Engineer: The target is a putative acetyltransferase from Bacteroidales: MYKKEAYRIINKIIYLVLCHMRRFINNINPNITIGKNTIIEANVSFHTIYGGKIRIGKNCEIRRGCQFLTYGGDIFIGNNSSVNPYTIVYGQGDIKVGNYVRIAAHCILIPSNHIFSDINIPICMQGLINKGIIIEDDVWIGCGVRILDGVTIEKGCVIGAGSVVTHSTVPYSVYVGIPAKKIKDRK

The starting minibinder is: MLSKDAKEELKKLFKSFPKSFIVSTVKRAYKRGDMTDEEFKEILALLREEFGDLDEDLDDVEDEDED

The predicted pose of the binder on its target:
């Protein structure tokens, strides 16, 4: 109770004040909107210099080391959602994450793809397809998941840790693996 | 149940930030379960020492940060 108890409360207040300051400072940028009571931990990056907007709703948790990289697309996260440490969100084809979504640590959302079908031209010169990614409400994304361009993760899905999601899902289903396949309904 | 040392450190912290930031943060910490009812009451007393009457601030759920 002595120093340990004092340390705990003081550290929690400092943590929350710093998160509140990060929210306030980032909201000065006209391309960034972060809703009330959303926690922004240390070392979160919001990178909008190549165009695009970031909008994060209310009561979210954006944990340490997450990167939001618009590259000309928009990144939207609804209310009561969390993005956990060191997850990378690219924006080039637009990202829409709904409400009550849990994205675990070390995920990567890639809403674009290189064109590579012309073997006479280097891939880097063939351009991009930017279909985007949608994650509907009440989805749980396990840690280390990769979500690729053009994917919609439908309402209520669970995506197992380490999966690579290459195709859209059906609602209220559990997907695992590389590539991710449905293994059961979410009862 | 806050120690004298904890109260002194909290007073220093309160002087470092605007009232609205601190009051919002303390309310949120309490709502999150980060402090007990007794700790919250003690912290409110320290906030009243630093900033004066808080009755309107504490009766509202949210202030300027509300959407």
């Amino acid at each position: 109770m002595y120093k340990k108890e004092a340390y705990r409360i003081i550290n929690k207040i400092i943590y929350l004040v710093l998160c509140h300051m990060r929210r306030f400072i980032n909201n000065i940028n006209p391309n960034i909107t972060i809703g009330k009571n959303t926690i922004i931990e240390a070392n979160v990056s919001f990178h909008t210099i190549y165009g695009g907007k970031i909008r994060i709703g209310k009561n979210c948790e954006i944990r340490r080391g997450c990167q939001f990289l618009t590259y000309g697309g928009d990144i939207f996260i609804g209310n009561n959602s969390s993005v956990n440490p060191y997850t990378i969100v690219y924006g080039q084809g637009d990202i829409k994450v709904g409400n009550y979504v849990r994205i675990a640590a070390h995920c990567i959302l890639i809403p674009s793809n290189h064109i590579f079908s012309d073997i006479n031209i280097p891939i880097c010169m063939q351009g991009l397809i930017n279909k985007g990614i949608i994650i509907e409400d009440d989805v749980w994304i396990g840690c280390g998941v990769r979500i690729l361009d053009g994917v919609t993760i439908e309402k209520g899905c669970v995506i197992g840790a380490g999966s690579v999601v290459t195709h859209s899902t059906v609602p209220y289903s559990v997907y695992v693996g590389i590539p991710a396949k449905k293994i059961k309904d979410r009862k | 149940m806050l120690s004298k040392d904890a109260k002194e450190e909290l007073k220093k912290l309160f002087k470092s930030f605007p009232k609205s930031f601190i009051v919002s943060t303390v309310k949120r910490a309490y709502k999150r379960g980060d402090m007990t009812d007794e700790e919250f009451k003690e912290i409110l007393a320290l906030l009243r020492e630093e900033f004066g009457d808080l009755d309107e601030d504490l009766d509202d759920v949210e202030d300027e940060d509300e959407d």

Where do they meet?

Analyst: Mainly along a target helix, whose Ile9, Ile10, Ile13, Ile14, Leu16, Val17, Met21 and Phe24 form a hydrophobic strip, and at the target loop around Lys36 and Asn37. All structures and outcomes here are computed predictions, with no binding measurements behind them. Each step modifies the template, meaning the best design so far.

Engineer: What about isoleucine in place of Glu62, a tail residue salt-bridged to target Lys36?

Analyst: It is predicted to be neutral, so the template stays. Ile62 makes no lasting contact, suggesting that the bridge contributes little.

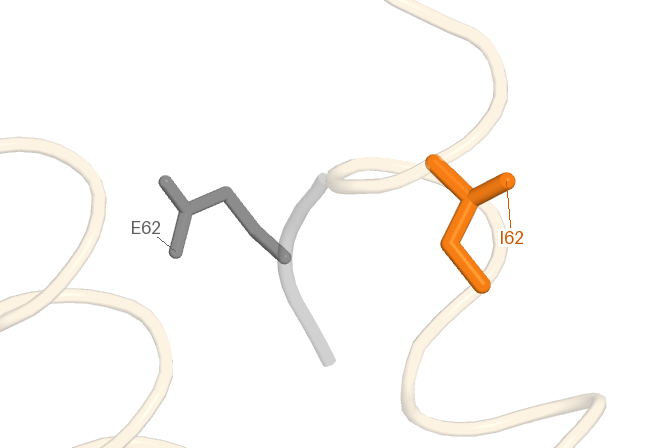
Isoleucine in place of Glu62, old side chain gray and new orange; target residues, blue in close-ups, are too distant to appear. Throughout, dashed lines are the polar contacts of just the one model drawn; the text follows the consensus of the predictions, so the two can differ.

Engineer: And threonine in place of Ala6, in helix 1 against the target's own Ala6?

Analyst: That ranks better and enters the template. Thr6 keeps the same partner, so the contacts leave the gain unexplained.

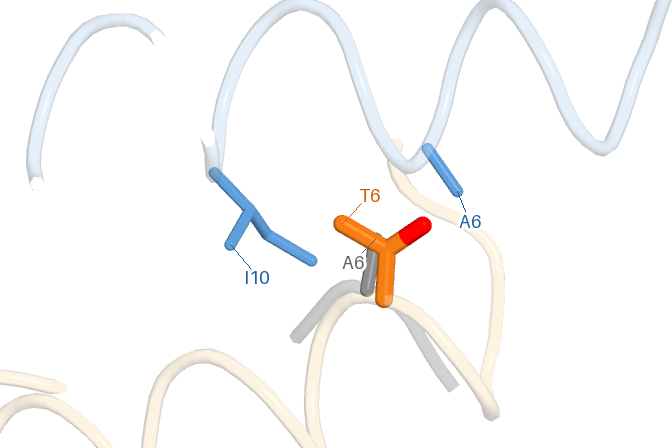
Threonine in place of binder Ala6, with target Ala6 and Ile10.

Engineer: Take methionine in place of Leu13, glutamate in place of Ser24 and asparagine in place of Asp34. Leu13 meets target Ile13 and Ile14, Ser24 grazes target His20, and Asp34 engages target Lys12 and the Arg8 backbone.

Analyst: Predicted affinity decreases, and the set is dropped. The binder cannot be placed reliably, so the cause is unclear.

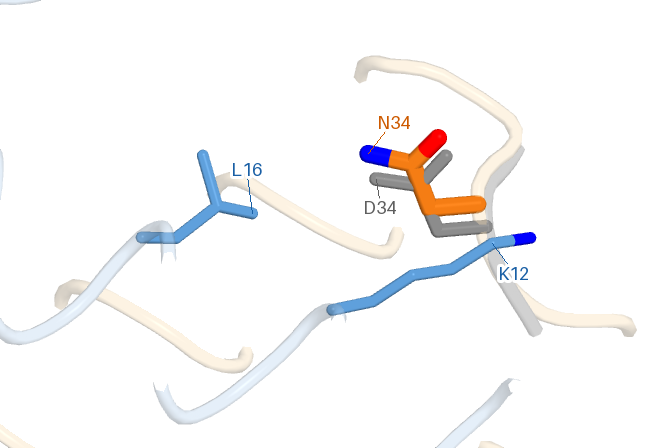
Asparagine in place of Asp34, with target Lys12 and Leu16.

Engineer: How about alanine in place of both Ser24 and the noncontacting Glu56, plus glutamine in place of Arg28, which hydrogen-bonds to the target's Asn37 backbone?

Analyst: The design ranks about level and is not kept. Gln28 retains that bond and adds one to target His20, which may compensate for losing arginine.

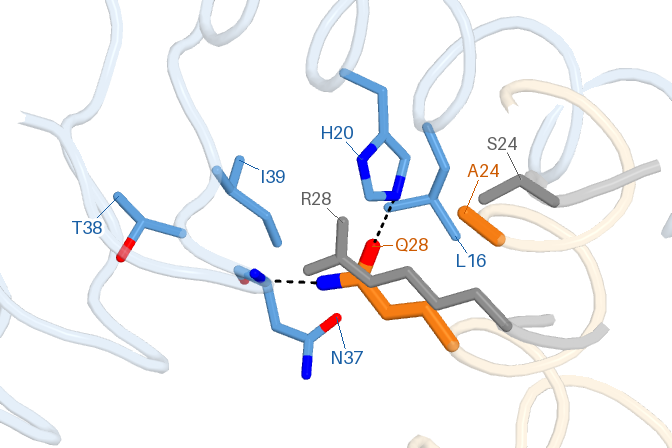
Glutamine in place of Arg28 and alanine in place of Ser24, with target His20 and Asn37.

Engineer: And proline in place of that same Arg28?

Analyst: It is predicted to destabilize the complex, so arginine stays. No dependable arrangement emerges; proline lacks a backbone amide hydrogen and probably disrupts helix 2.

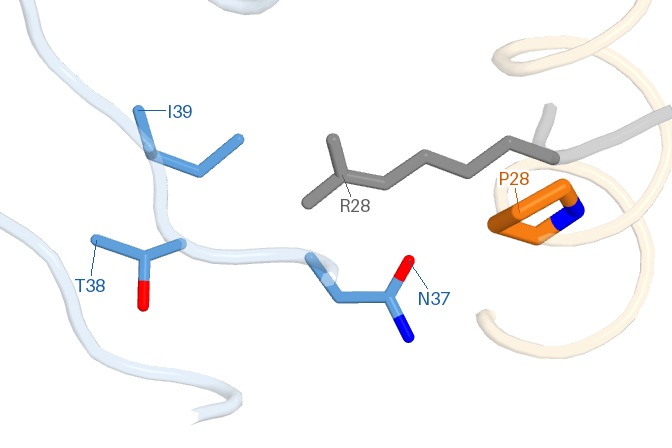
Proline in place of Arg28, with target Asn37, Thr38 and Ile39.

Engineer: Consider leucine in place of Glu9, serine in place of Arg32 and glutamate in place of Asp65. The originals contact target Ile10, Leu16 and Lys36, respectively.

Analyst: Predicted affinity holds steady, as does the template. Leu9 adds target Tyr7 while the other two positions disengage, so gains and losses may cancel.

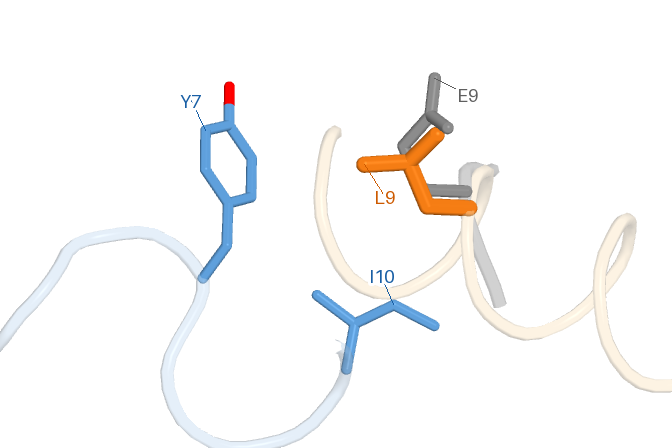
Leucine in place of Glu9, with target Tyr7 and Ile10.

Engineer: What of methionine in place of both Ser20 and Ile22 in helix 2, with histidine in place of Glu50? Only Ile22 reaches the target, brushing its Val17.

Analyst: This is expected to be a stronger binder and becomes the template. Met20 meets target Phe24 and Met22 meets target Ile13, while His50 stays clear. Greater hydrophobic coverage is a plausible reason, though no substitution is isolated.

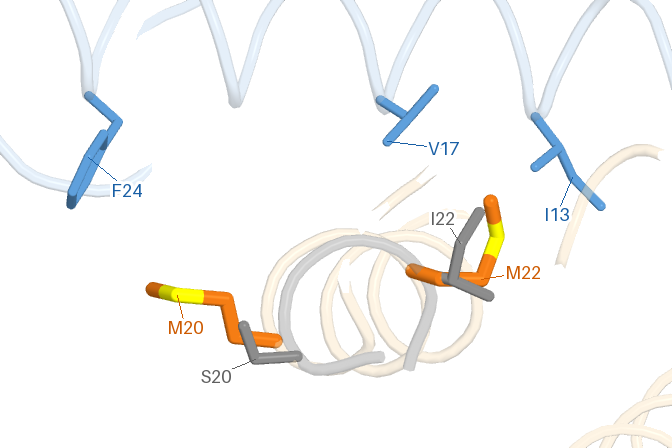
Methionine in place of Ser20 and Ile22, with target Ile13, Val17 and Phe24.

Engineer: And aspartate in place of Glu66, which has no stable partner?

Analyst: It is predicted to be neutral and is left out. Asp66 keeps the charge and is likewise unengaged.

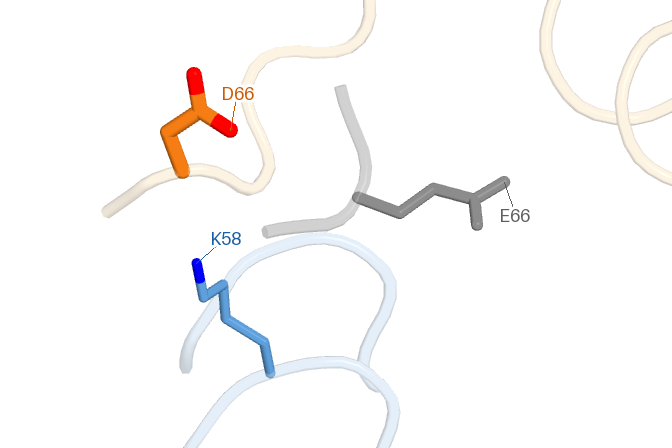
Aspartate in place of Glu66, with target Lys58.

Engineer: What happens with phenylalanine in place of Leu13, against target Ile13 and Ile14?

Analyst: Predicted affinity decreases sharply, and the template stands. The ring keeps both partners, but binder Met22 and Thr25 lose target Ile13, suggesting crowding in these surroundings.

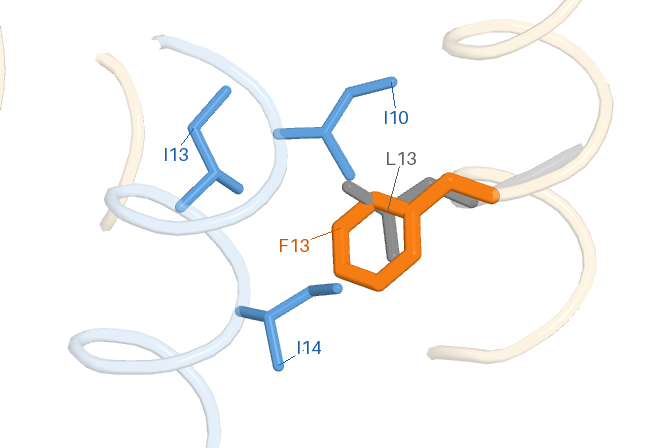
Phenylalanine in place of Leu13, with target Ile10, Ile13 and Ile14.

Engineer: How about glycine in place of Thr25, which rests on target Ile13, Leu16 and Val17?

Analyst: It is predicted to stabilize the complex and is carried forward. Gly25 only skims those residues, but binder Val26 gains target Ile13, Arg28 gains target Leu16, and Met22 shifts to target Val17. Glycine usually weakens helices, yet here it may let helix 2 settle closer.

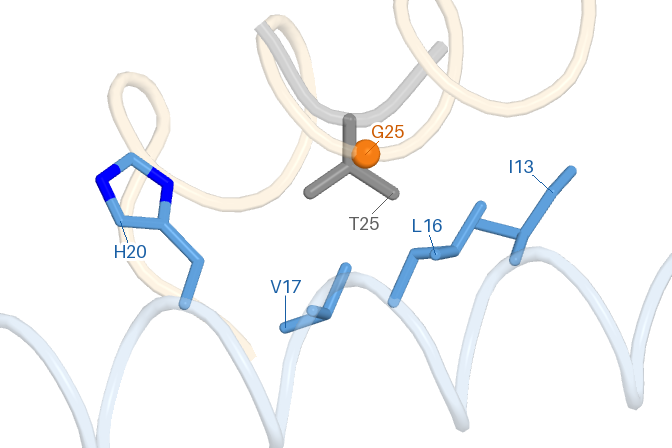
Glycine in place of Thr25, with target Ile13, Leu16, Val17 and His20.

Engineer: Now take phenylalanine in place of Leu13 with isoleucine in place of Met35, a loop residue. Both originals touch target Ile13, and Leu13 also touches target Ile14.

Analyst: The pair ranks better and joins the template. Phe13 spans target Ile10, Ile13 and Ile14, Ile35 meets target Ile9, and binder Ser3 and Thr6 hydrogen-bond to target Glu5. Gly25, Ile35 or both may make room for the previously costly ring.

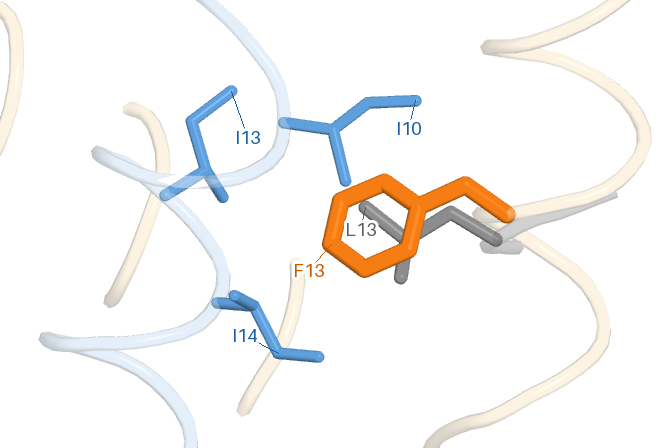
Phenylalanine in place of Leu13, beside target Ile10, Ile13 and Ile14.

Engineer: Next come leucine in place of that Phe13, glutamine in place of Arg28 and aspartate in place of Glu64. Arg28 contacts target Leu16 and Asn37; Glu64 contacts target Lys36 and Lys58.

Analyst: The combination is predicted to be deleterious and is discarded. Leu13 misses target Ile10 and Asp64 loses the Lys58 salt bridge, although Gln28 again bonds to target His20. Either loss could matter.

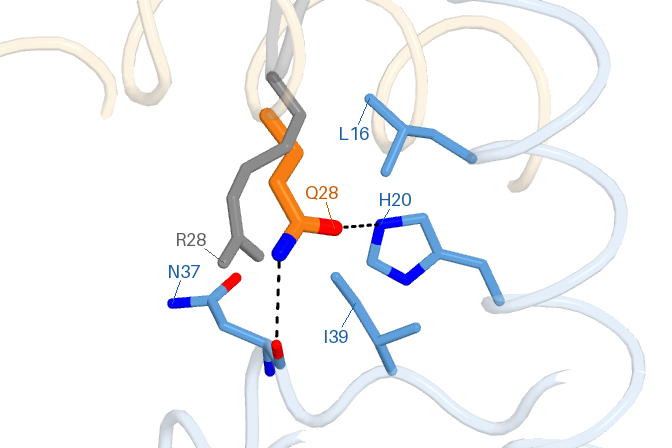
Glutamine in place of Arg28, with target Leu16, His20 and Asn37.

Engineer: And glutamine in place of Glu39? This helix 3 residue lies near the target's like-charged Glu5, salt-bridges its Arg8 and leans on its Ile9.

Analyst: That is expected to be a weaker binder, so glutamate remains. Gln39 loses the bridge and scarcely reaches Ile9, which apparently outweighs any relief from repulsion.

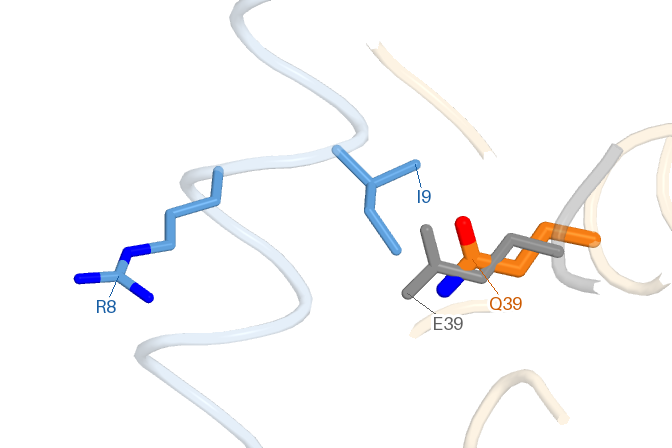
Glutamine in place of Glu39, with target Arg8 and Ile9.

Engineer: What about asparagine in place of Asp67, the unengaged terminal residue?

Analyst: The ranking hardly moves, and the template is unchanged. Asn67 also finds no partner, so this charge seems dispensable.

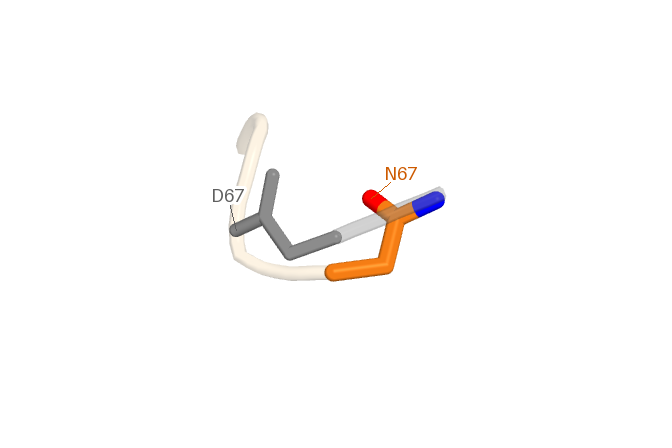
Asparagine in place of Asp67, with no target residue near enough to draw.

Engineer: Consider leucine in place of Glu9, alanine in place of Ser24 and proline in place of Asp65. Glu9 now touches target Ala6 and salt-bridges target Lys3, Ser24 hydrogen-bonds to target His20, and Asp65 grazes target Asn59.

Analyst: This step ranks far worse and is dropped. Leu9 moves to target Ile10, which Phe13 loses; Ala24 touches His20 without bonding, and Pro65 is unengaged. Leu9 and Ala24 appear in neutral sets earlier, so the polar bonds formed since may now matter, though proline could contribute.

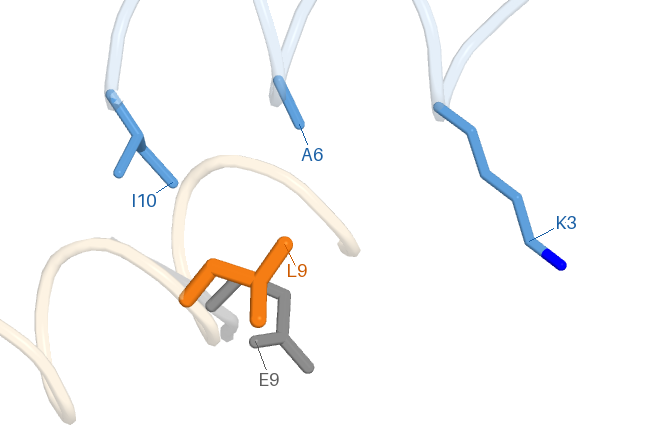
Leucine in place of Glu9, with target Lys3, Ala6 and Ile10.

Engineer: And alanine in place of that Ser24, with proline in place of Arg32, which lies against target Leu16?

Analyst: They are predicted to destabilize the complex greatly, and neither is kept. Ala24 again lacks the His20 bond, Pro32 disengages, and Arg28 loses target Asn37. Proline may distort helix 2, but its share cannot be separated.

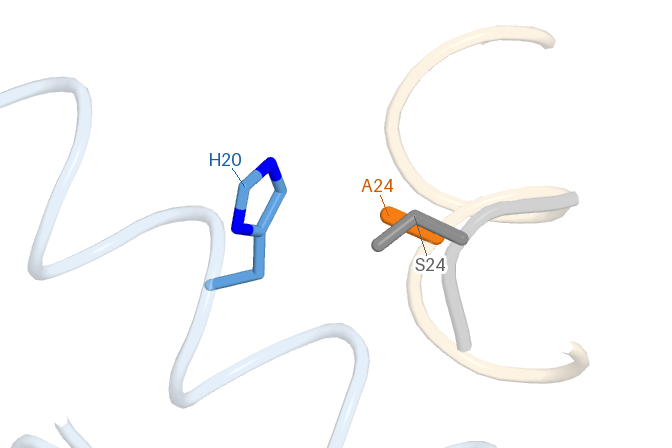
Alanine in place of Ser24, with target His20.

Engineer: What of phenylalanine in place of Leu10, alanine in place of Glu39 and aspartate in place of Glu64? Leu10 touches target Ile10, and the glutamates pair with target Arg8 and Lys58.

Analyst: Predicted affinity decreases steeply, so the template stays. Phe10 reaches target Ile9, Ile10 and Ile13, but both salt bridges vanish. Their loss is a likely cause, perhaps alongside the ring's bulk.

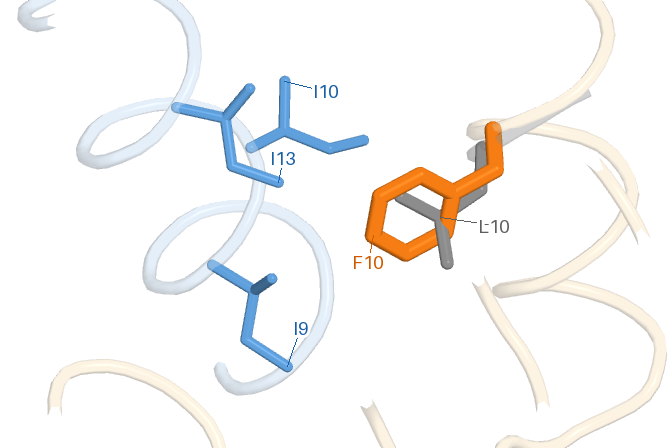
Phenylalanine in place of Leu10, with target Ile9, Ile10 and Ile13.

Engineer: Which design is best overall?

Analyst: The one carrying Thr6, Phe13, Met20, Met22, Gly25, Ile35 and His50. It ranks far better than the start, with a confidently predicted interface: MLSKDTKEELKKFFKSFPKMFMVSGVKRAYKRGDITDEEFKEILALLREHFGDLDEDLDDVEDEDED

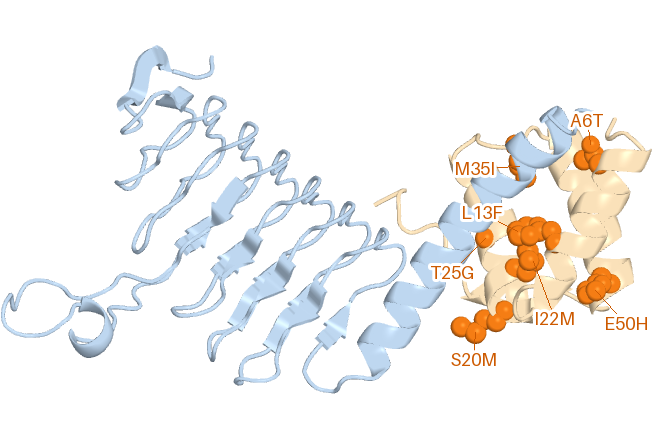
The final complex, target pale blue and binder pale orange, with side chains that differ from the start as orange spheres.

Engineer: So what does this target want from a binder?

Analyst: The predictions favor hydrophobic cover along its helix: binder Leu10, Phe13, Val26 and Ile35 over the isoleucines, and Phe17, Met20 and Phe21 toward target Met21 and Phe24. Size depends on neighbors: glycine is preferred to threonine at 25, and Phe13 is favored only in the company of Gly25 and Ile35.

Around that core they favor polar partners, most clearly glutamate at 39 for target Arg8. Combined substitutions give weaker support to binder Glu9, Ser24 and Glu64, facing target Lys3, His20 and Lys58. They disfavor proline at 28, probably also at 32, and losing the charge at 39, while changes at tail positions 62, 66 and 67 offer no predicted gain.